# An antibody Fv against a MerR-type helix-turn-helix protein

The target, an HTH merR-type domain-containing protein from Actinomycetota: MSQQPNSEHYRMAVYVISVAAELSGMHPQTLRNYERVGLLRPARTQGGSRRYSEADIALLHRIAQLVESGMNLEGIRHVLTLETEVGQLRSEVQALREHLAQQRASRGELVPTRQVLSVFTRRSGFFGEQ

The starting Fv: VH: QVQLQESGPGLVKPSETLSLTCTVSGFSISMYSVHWVRQAPGKGLEWLGVIISEGVILYNTPFTSRLTISVDTSKNQFSLKLSSVTAADTAVYYCARSKYTPFDHWGQGTLVTVSS VL: EIVLTQSPDFQSVTPKEKVTITCRASQSYRIILHWYQQKPDQSPKLLIKHNSQLVSGIPSRFSGSGSGTDFTLTINSLEAEDAATYYCQQSYMSRRTFGQGTKLEIK

The predicted pose of the binder on its target:
């Protein structure tokens, strides 16, 4: 979970279902069930065989964790969606903070980060609403 | 009837390569992963790496530069090579099989001593 | 990286008593935990798999419990043959980490 050493390799769909089952610690039927209900979408070869990436296997571990906490399918979908949105927003905040620091350095002007963020937060919608 | 048996030289000189073989029987090597684990005298268990049923190989991070794991499916044999050994590599070496994560069968282990 | 810390390191116990060994993980990620018994000069032997599942052929006096970061191996009525070192082991993405071990001796 803490390592994504190469995003191309991490998302490369290379593992057959038997290997993915071993890496996730799950029976292959569980992997098929998660695909059927829409929680996981592995790649397919031209012959229709499933292939899993390291990202898919990390997702399988996350799904299992949520199941073990007593969460139903609909709850799991909402949590996974929200986690994706939080990740995207954190990346955006980081990029904006870097841009603000660059702007401050080039102009010799100090702009409080709190003031810039309050402008953005007023215009941002509520997360999880349409 | 599931058996794993480690074999190899019991004494290896420093700086040389330690080579071990794990011969397996009683199960299909395409259906199980085989792991290597070692135990220094008086110490705990240390995981070295795995070869999974589709030929996927993972090494424990400290060993990535020195360790090679392979399989010969025609002989039902798994091999371990550890290069540039020191006294710190003295241990009992085990192979163990796994399906869905636990090690349900282990070899008897073989002691390898690294000494001049 | 996940570190497994067992407690206690060593315990001298009386036959027929209940023994509890704990295993604590350094991470809150989901881990799958197994327990092994190792007697002197022998290979480890699987006792409990997937946190709490007793392995076929293992006496029912052994049980496992826990989730998250805290796991327990219990021996409800210790037998003399249970003198051994016990290891917890986690699995994540097919990688393994062992606890440092807990040695049990019979008084």
């Amino acid at each position: 979970m803490s390592q994504q050493p190469n995003s191309e390799h991490y998302r490369m769909a290379v593992y057959v279902i038997s290997v993915a089952a071993e890496l996730s610690g799950m029976h292959p039927q569980t992997l098929r069930n998660y695909e059927r209900v829409g929680l996981l979408r592995p790649a397919r070869t031209q012959g229709g065989s499933r292939r899993y990436s390291e990202a898919d296997i990390a997702l399988l571990h996350r799904i299992a964790q949520l199941v073990e906490s007593g969460m139903n399918l609909e709850g799991i979908r909402h949590v996974l969606t929200l986690e994706t949105e939080v990740g995207q927003l954190r990346s955006e905040v980081q990029a904006l903070r870097e841009h603000l620091a660059q702007q401050r350095a080039s102009r010799g002007e100090l702009v409080p980060t709190r003031q810039v963020l309050s402008v953005f937060t007023r215009r941002s919608g509520f997360f999880g609403e349409q | 009837q599931v058996q794993l048996q480690e074999s190899g030289p019991g004494l290896v000189k420093p700086s040389e390569t330690l080579s071990l073989t794990c011969t397996v029987s009683g199960f299909s090597i395409s259906m199980y992963s085989v792991h290597w684990v070692r135990q220094a005298p008086g110490k705990g268990l240390e995981w070295l790496g795995v070869i999974i049923s589709e030929g996927v190989i993972l090494y424990n991070t400290p060993f990535t530069s020195r360790l090679t794991i392979s399989v010969d499916t025609s002989k039902n044999q798994f091999s371990l090579k550890l290069s540039s050994v020191t006294a710190a590599d003295t241990a009992v070496y085990y192979c163990a099989r796994s399906k869905y994560t636990p090690f349900d069968h282990w070899g008897q282990g073989t002691l390898v001593t690294v000494s001049s | 990286e996940i570190v497994l810390t067992q407690s206690p390191d060593f315990q001298s116990v009386t036959p027929k008593e209940k023994v509890t060994i704990t295993c604590r993980a350094s991470q809150s990620y989901r881990i799958i935990l197994h327990w092994y018994q190792q007697k002197p000069d022998q290979s480890p032997k699987l006792l409990i798999k997937h946190n709490s599942q007793l392995v076929s052929g293992i006496p029912s006096r052994f049980s496992g419990s826990g989730s998250g970061t805290d796991f327990t191996l219990t021996i409800n009525s210790l037998e003399a043959e249970d003198a051994a070192t016990y290891y917890c082991q986690q699995s994540y993405m097919s990688r393994r980490t062992f606890g440092q071990g807990t040695k049990l001796e019979i008084k």

Binder residues carry H: or L: for the heavy or light chain, and target residues have no prefix. Numbering runs sequentially along each chain, following no antibody scheme. Nothing was tested at the bench; all structures and effects on binding are model predictions.

The starting Fv spanned two patches. Its heavy chain covered the stretch from Tyr15 to Pro28, a short helix and its flanking loops, with H:Ile52 against Val19, Glu22 and Leu23, and H:Tyr100 over Met26, His27 and Pro28. Its light chain mainly faced a second helix, from Ile57 through His61 to Glu68. Each round changed the current lead, initially this Fv, and was judged against it.

## The His61 helix and the CDR-H2 edge

Round 1 tried L:Tyr92Leu/L:Met93Val, which ranked worse. In CDR-L3, the tyrosine had rested on His61 and the methionine on Ile57. The variant could not be placed on the target with confidence, so there were no new contacts to interpret and neither change could be singled out.

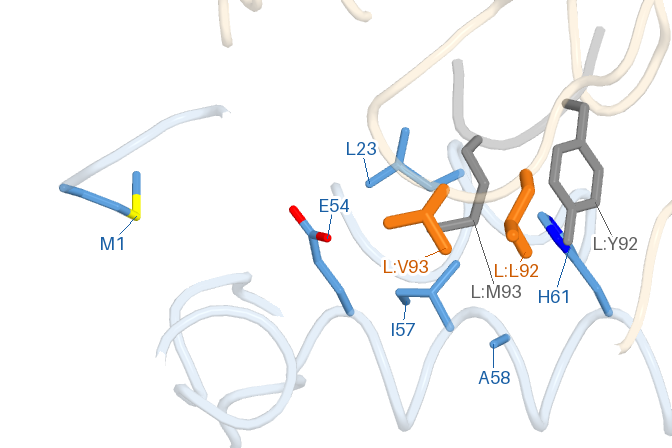
L:Tyr92Leu/L:Met93Val near Ile57 and His61, with old side chains gray, new ones orange and target residues blue. Throughout, dashed lines are the polar contacts of just the one model drawn; the description keeps to bonds found in a majority of the models.

Round 2 made H:Ser53Met/L:Arg30Tyr, and the pair ranked far higher, becoming the current lead. In CDR-H2, a serine that only grazed the target gave way to a methionine lying against Ser18 and Glu22. In CDR-L1, the arginine had run along Ala64 and Gln65 to a salt bridge with Glu68, whereas the tyrosine settled on His61. Glu68 found new partners in L:Asn51, through a hydrogen bond, and L:Ser67, while H:Tyr100 picked up Ala21. The added packing plausibly outweighed the lost salt bridge, though the credit could not be divided.

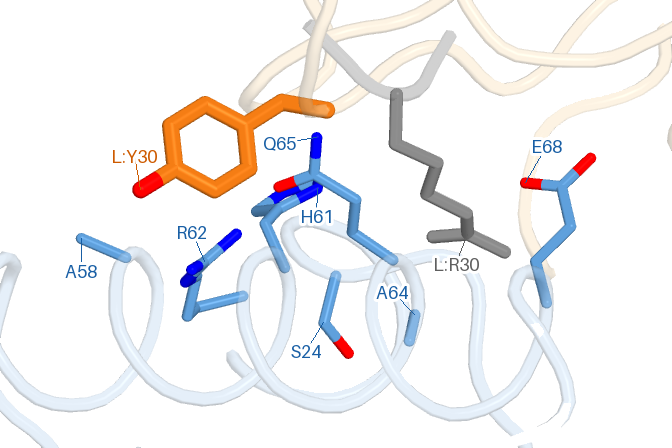
L:Arg30Tyr beside the helix bearing His61, Gln65 and Glu68.

In round 3, H:Leu58Arg/H:Thr101Arg was predicted to bind worse. H:Leu58 had hardly reached Leu23, and its replacement made a hydrogen bond to Tyr15 and a salt bridge with Glu54. But H:Arg101, in CDR-H3, found no lasting partner, and its neighbor H:Tyr100 came away from Met26 and His27. Disturbing that loop may have cost more than the new polar contacts returned.

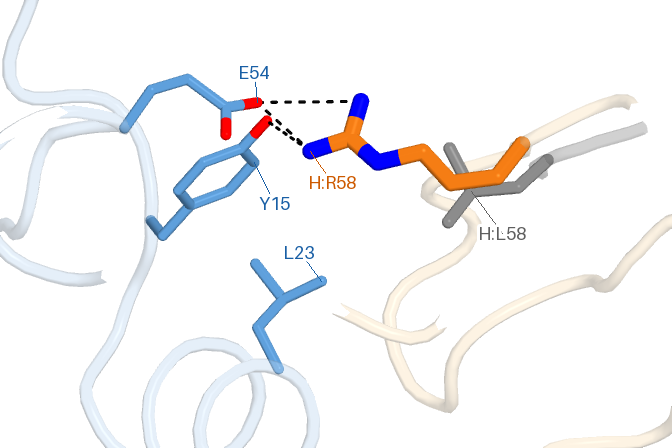
H:Leu58Arg with Tyr15, Leu23 and Glu54.

Round 4 combined H:Met53Pro/L:Met93Val, which ranked better and was carried forward. The proline gave up the methionine's packing on Ser18 and Glu22 and only brushed Val19. L:Val93 fitted against Glu54, Ile57 and Ala58, where L:Met93 had met just Ile57, and its backbone hydrogen-bonded to His61. The pose shifted, bringing L:Ile32 onto His61, H:Ser33 against Glu22 and H:Tyr100 onto Gly25. Compact side chains may have let the Fv seat more closely. With valine accepted here, suspicion for round 1 fell on L:Leu92, although the background differed.

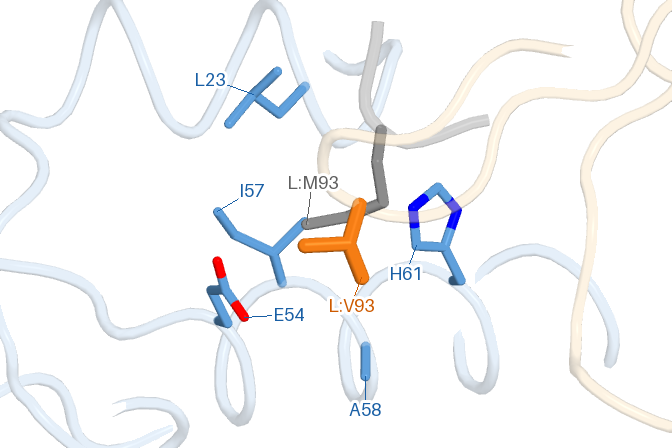
L:Met93Val among Glu54, Ile57, Ala58 and His61.

## CDR-L1 and CDR-H3

Round 5, L:Tyr29Met/L:Ile32Asn, ranked far lower. In the current lead, L:Tyr29 touched Ser2 and L:Ile32 leaned on His61; the variant had no reliable placement. Putting a polar amide where a hydrophobic side chain met the histidine could have been the trouble, but so could losing the tyrosine.

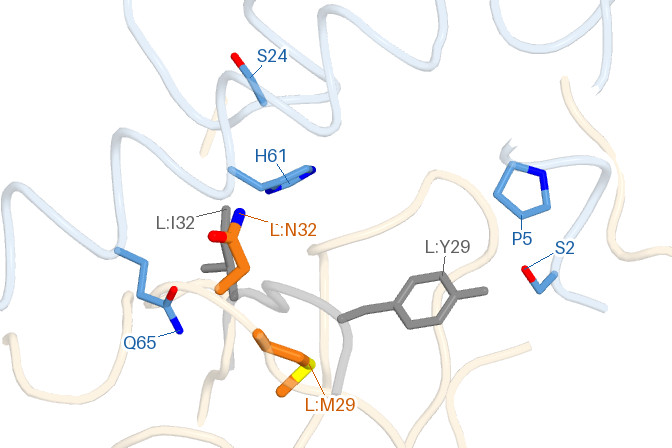
L:Tyr29Met/L:Ile32Asn laid onto the earlier design's pose, with Ser2, Ser24 and His61.

Round 6 brought H:Ser98Tyr/H:Tyr100Leu, strongly disfavored by the calculation. H:Ser98 had hydrogen-bonded to Glu22, as had the backbone of H:Tyr100, which also covered Ala21 and the loop from Gly25 to Pro28. No trustworthy complex emerged. Crowding at the serine's position and loss of the broad aromatic surface were both reasonable suspects.

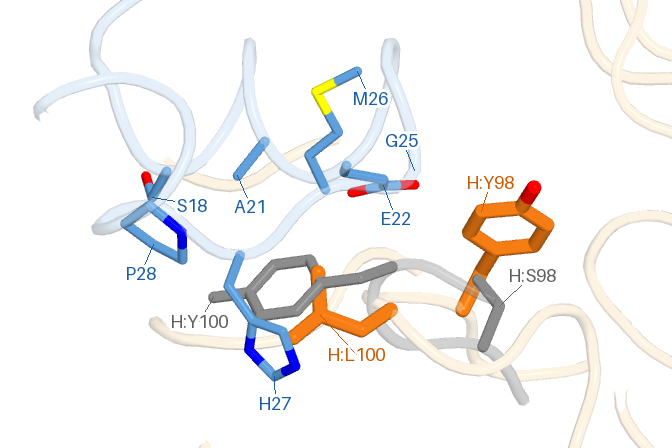
H:Ser98Tyr/H:Tyr100Leu with Ala21, Glu22 and the loop from Gly25 to Pro28.

With L:Tyr29Val/L:Tyr30Asp in round 7, the Fv was predicted to bind far worse. L:Tyr30 had by then been lying across His61, Arg62 and Gln65. Aspartate is too short to cover such a surface and is costly to strip of water. That explanation remained conjecture, since the variant's position was uncertain and the adjacent tyrosine went too.

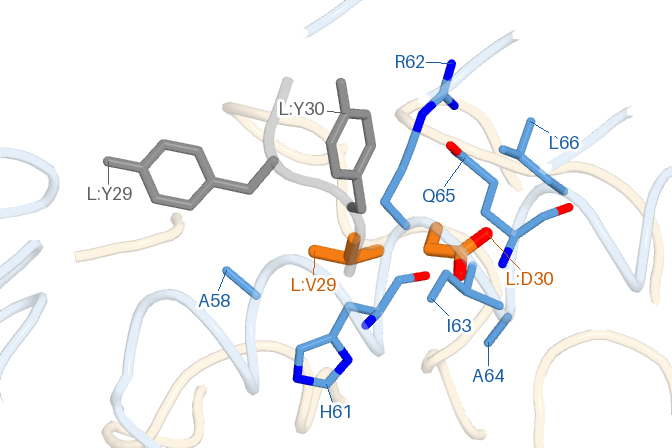
L:Tyr29Val/L:Tyr30Asp superimposed on the earlier design's pose, near His61, Arg62 and Gln65.

## Around Glu22 and Leu23

Round 8 made the single change H:Ile52Leu, which ranked higher and became the current lead. Leucine met the same Val19, Glu22 and Leu23 as isoleucine had. The differences lay nearby, where H:Pro53 reached Ser18 and the backbone of H:Thr101 gained a hydrogen bond to Glu22. Moving the side-chain branch one carbon outward probably helped the surrounding loops settle on the helix.

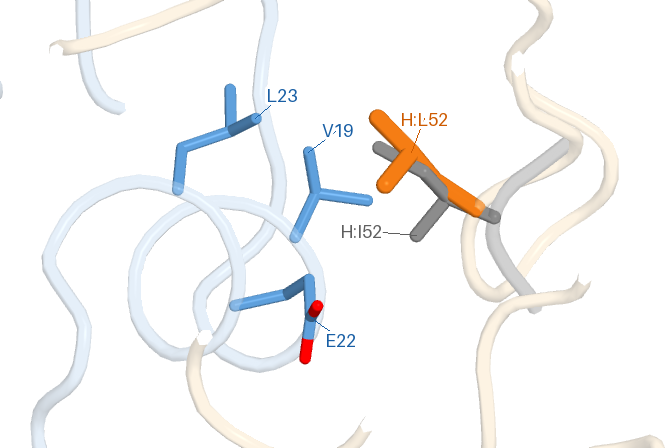
H:Ile52Leu against Val19, Glu22 and Leu23.

Round 9 paired H:Ser33Tyr/L:Tyr92His and ranked far worse. H:Tyr33, in CDR-H1, kept the serine's contact with Glu22, but H:Leu52 lost Glu22 and Leu23, and H:Pro53 lost Ser18, as though the ring had wedged CDR-H2 away. L:His92 retained little of the tyrosine's contact with His61. Both patches suffered, and gains elsewhere, including a hydrogen bond from L:Ser94 to Glu54, did not compensate.

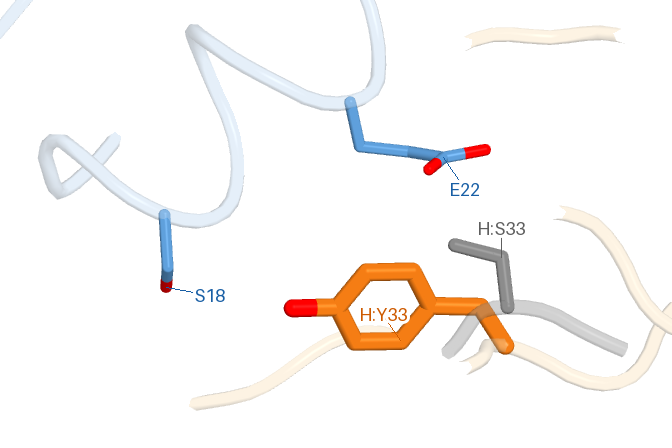
H:Ser33Tyr beside Ser18 and Glu22.

In round 10, H:Thr101Ile/L:Ile32Asn ranked far lower. H:Ile101 lacked the threonine's backbone hydrogen bond to Glu22 and made no persistent contact. L:Asn32 exchanged packing on His61 for a hydrogen bond, while L:Tyr30 lost its backbone bond to that histidine and L:His50 left Gly25. Both variants carrying this asparagine had fared badly, suggesting a preference for a nonpolar residue, though neither tested it alone.

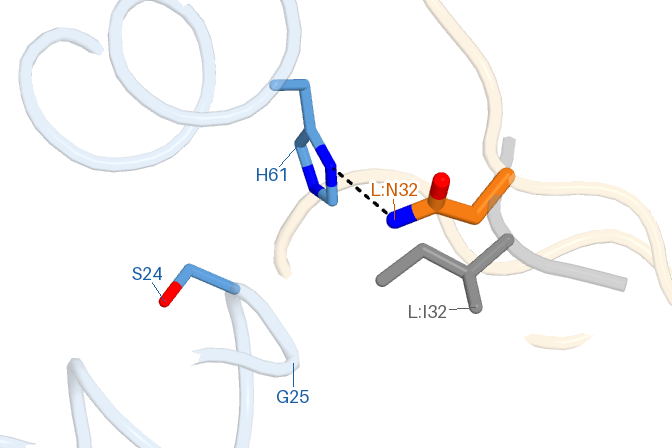
L:Ile32Asn with Ser24, Gly25 and His61.

Round 11 introduced L:Ser94Leu/L:Arg96Phe, which the calculation strongly disfavored. Both original CDR-L3 residues had only skimmed the target. The leucine now lay against Tyr15 and Glu54 and the phenylalanine against Leu23, while heavy-chain contacts were reshuffled: H:Leu52 lost Glu22 as H:Pro53 moved to it from Ser18. These contacts did not explain so large a drop. Perhaps the arginine's charge mattered near the acidic Glu22, even without a salt bridge.

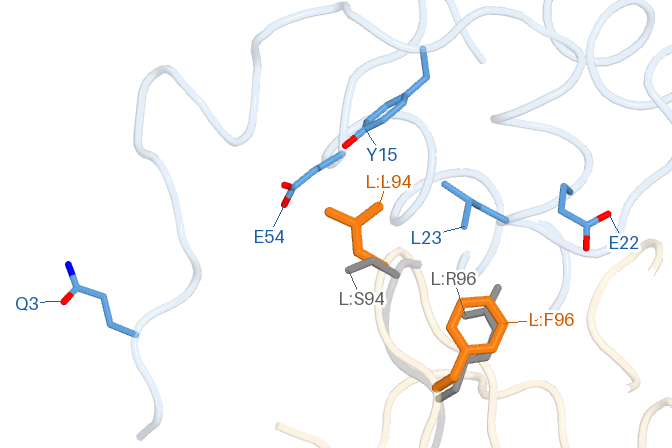
L:Ser94Leu/L:Arg96Phe with Tyr15, Glu22, Leu23 and Glu54.

## The light-chain face

Round 12 tested L:Ile32Val, and it was predicted to bind worse. Isoleucine had sat against His61, whereas valine, one carbon shorter, made only glancing contact with His61 and Ser24. As a lone change, it suggested that this position needed reach as well as hydrophobicity.

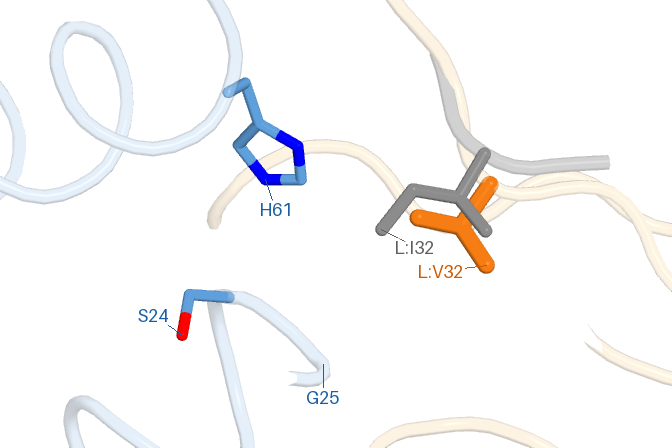
L:Ile32Val near Ser24, Gly25 and His61.

Round 13, L:Ser28Phe, ranked about the same and was not kept. Neither side chain held a stable contact with the target, so the ring presumably had nothing to bury itself against. L:Tyr30 gained a hydrogen bond to Arg62 without evident benefit.

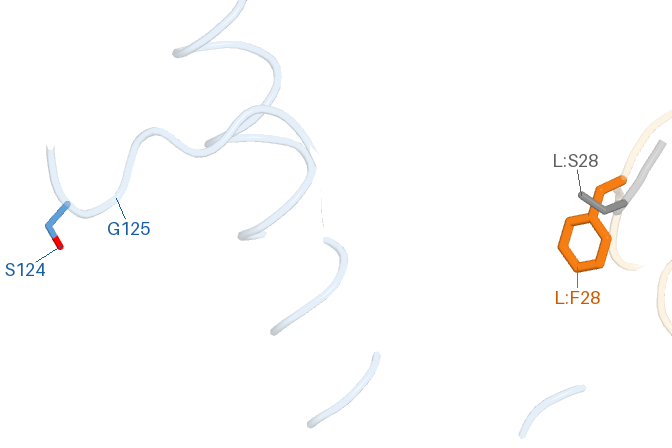
L:Ser28Phe with the target's Ser124 and Gly125.

In round 14, L:Val93Gly/L:Arg96Phe ranked far worse. Glycine preserved the backbone hydrogen bond to His61 but had no side chain to offer Glu54, Ile57 and Ala58. The phenylalanine scarcely met Leu23, H:Pro53 lost Ser18, and H:Thr101 lost its bond to Glu22. The missing valine was a likely cause, but the arginine had again been removed as well.

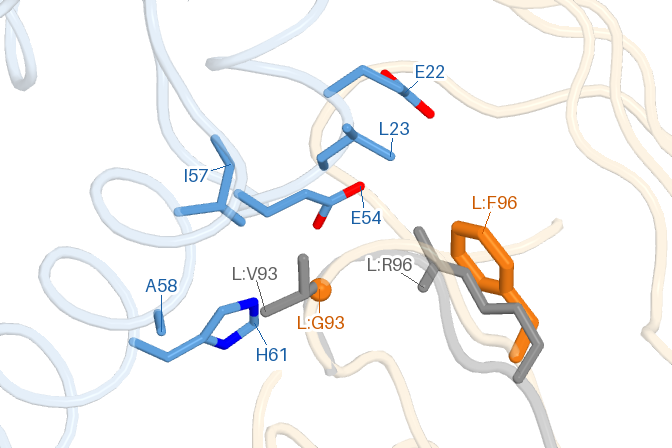
L:Val93Gly/L:Arg96Phe with Glu22, Leu23, Glu54, Ile57, Ala58 and His61.

Round 15 made L:Tyr92Val, predicted to bind far worse. Valine kept only marginal contact with His61, and the losses spread: L:Tyr30 gave up its backbone bond to His61 and its packing on Arg62, and H:Val56 left Val19. Together with the leucine and histidine variants, this isolated change suggested that the large tyrosine ring helped position the whole Fv.

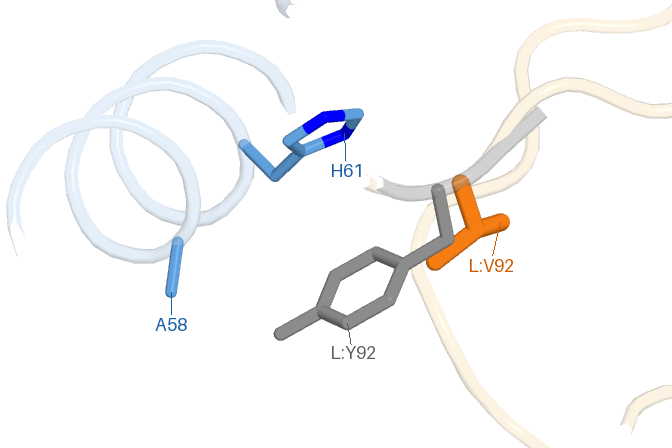
L:Tyr92Val beside Ala58 and His61.

## The whole interface

The best design was the one from round 8, which ranked far better than the start and had a confidently predicted interface. It differed from the start by H:Ile52Leu/H:Ser53Pro/L:Arg30Tyr/L:Met93Val.

Its sequence: VH: QVQLQESGPGLVKPSETLSLTCTVSGFSISMYSVHWVRQAPGKGLEWLGVILPEGVILYNTPFTSRLTISVDTSKNQFSLKLSSVTAADTAVYYCARSKYTPFDHWGQGTLVTVSS VL: EIVLTQSPDFQSVTPKEKVTITCRASQSYYIILHWYQQKPDQSPKLLIKHNSQLVSGIPSRFSGSGSGTDFTLTINSLEAEDAATYYCQQSYVSRRTFGQGTKLEIK

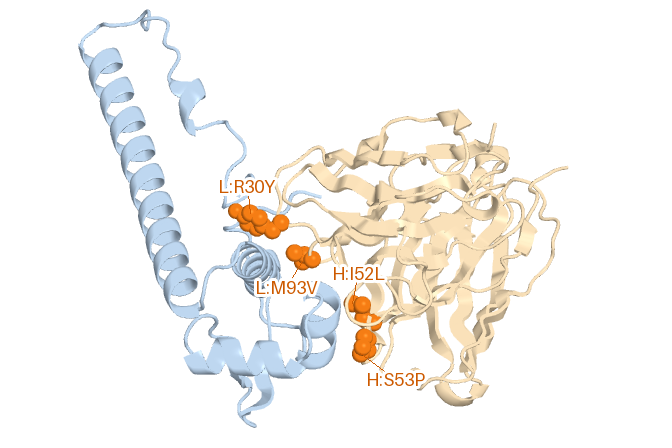
The final complex, with the target pale blue, the binder pale orange and side chains that differ from the start as orange spheres.

On the His61 helix, the predictions favored surrounding the histidine with aromatic and aliphatic side chains: L:Tyr30, L:Tyr92 and the full length of L:Ile32. Compact L:Val93 covered Glu54, Ile57 and Ala58, and polar L:Asn51 met Glu68. Single changes supported L:Tyr92 and L:Ile32 directly, while the case for L:Tyr30 and L:Val93 rested on pairs.

On the other patch, they favored H:Leu52 over Val19 and Leu23, with compact H:Pro53 beside it and aromatic H:Tyr100 across the Gly25 to Pro28 loop. Around Glu22, the preferred design kept small residues at H:Ser33, H:Ser98 and H:Thr101, with hydrogen bonds supplied by CDR-H3.

The calculation disfavored variants that put bulk near Glu22, shortened the side chains at L:Tyr92 or L:Ile32, stripped L:Val93 to glycine, or replaced L:Arg96 with phenylalanine. New salt bridges and hydrogen bonds brought no predicted gain when contacts at the center of either patch were lost.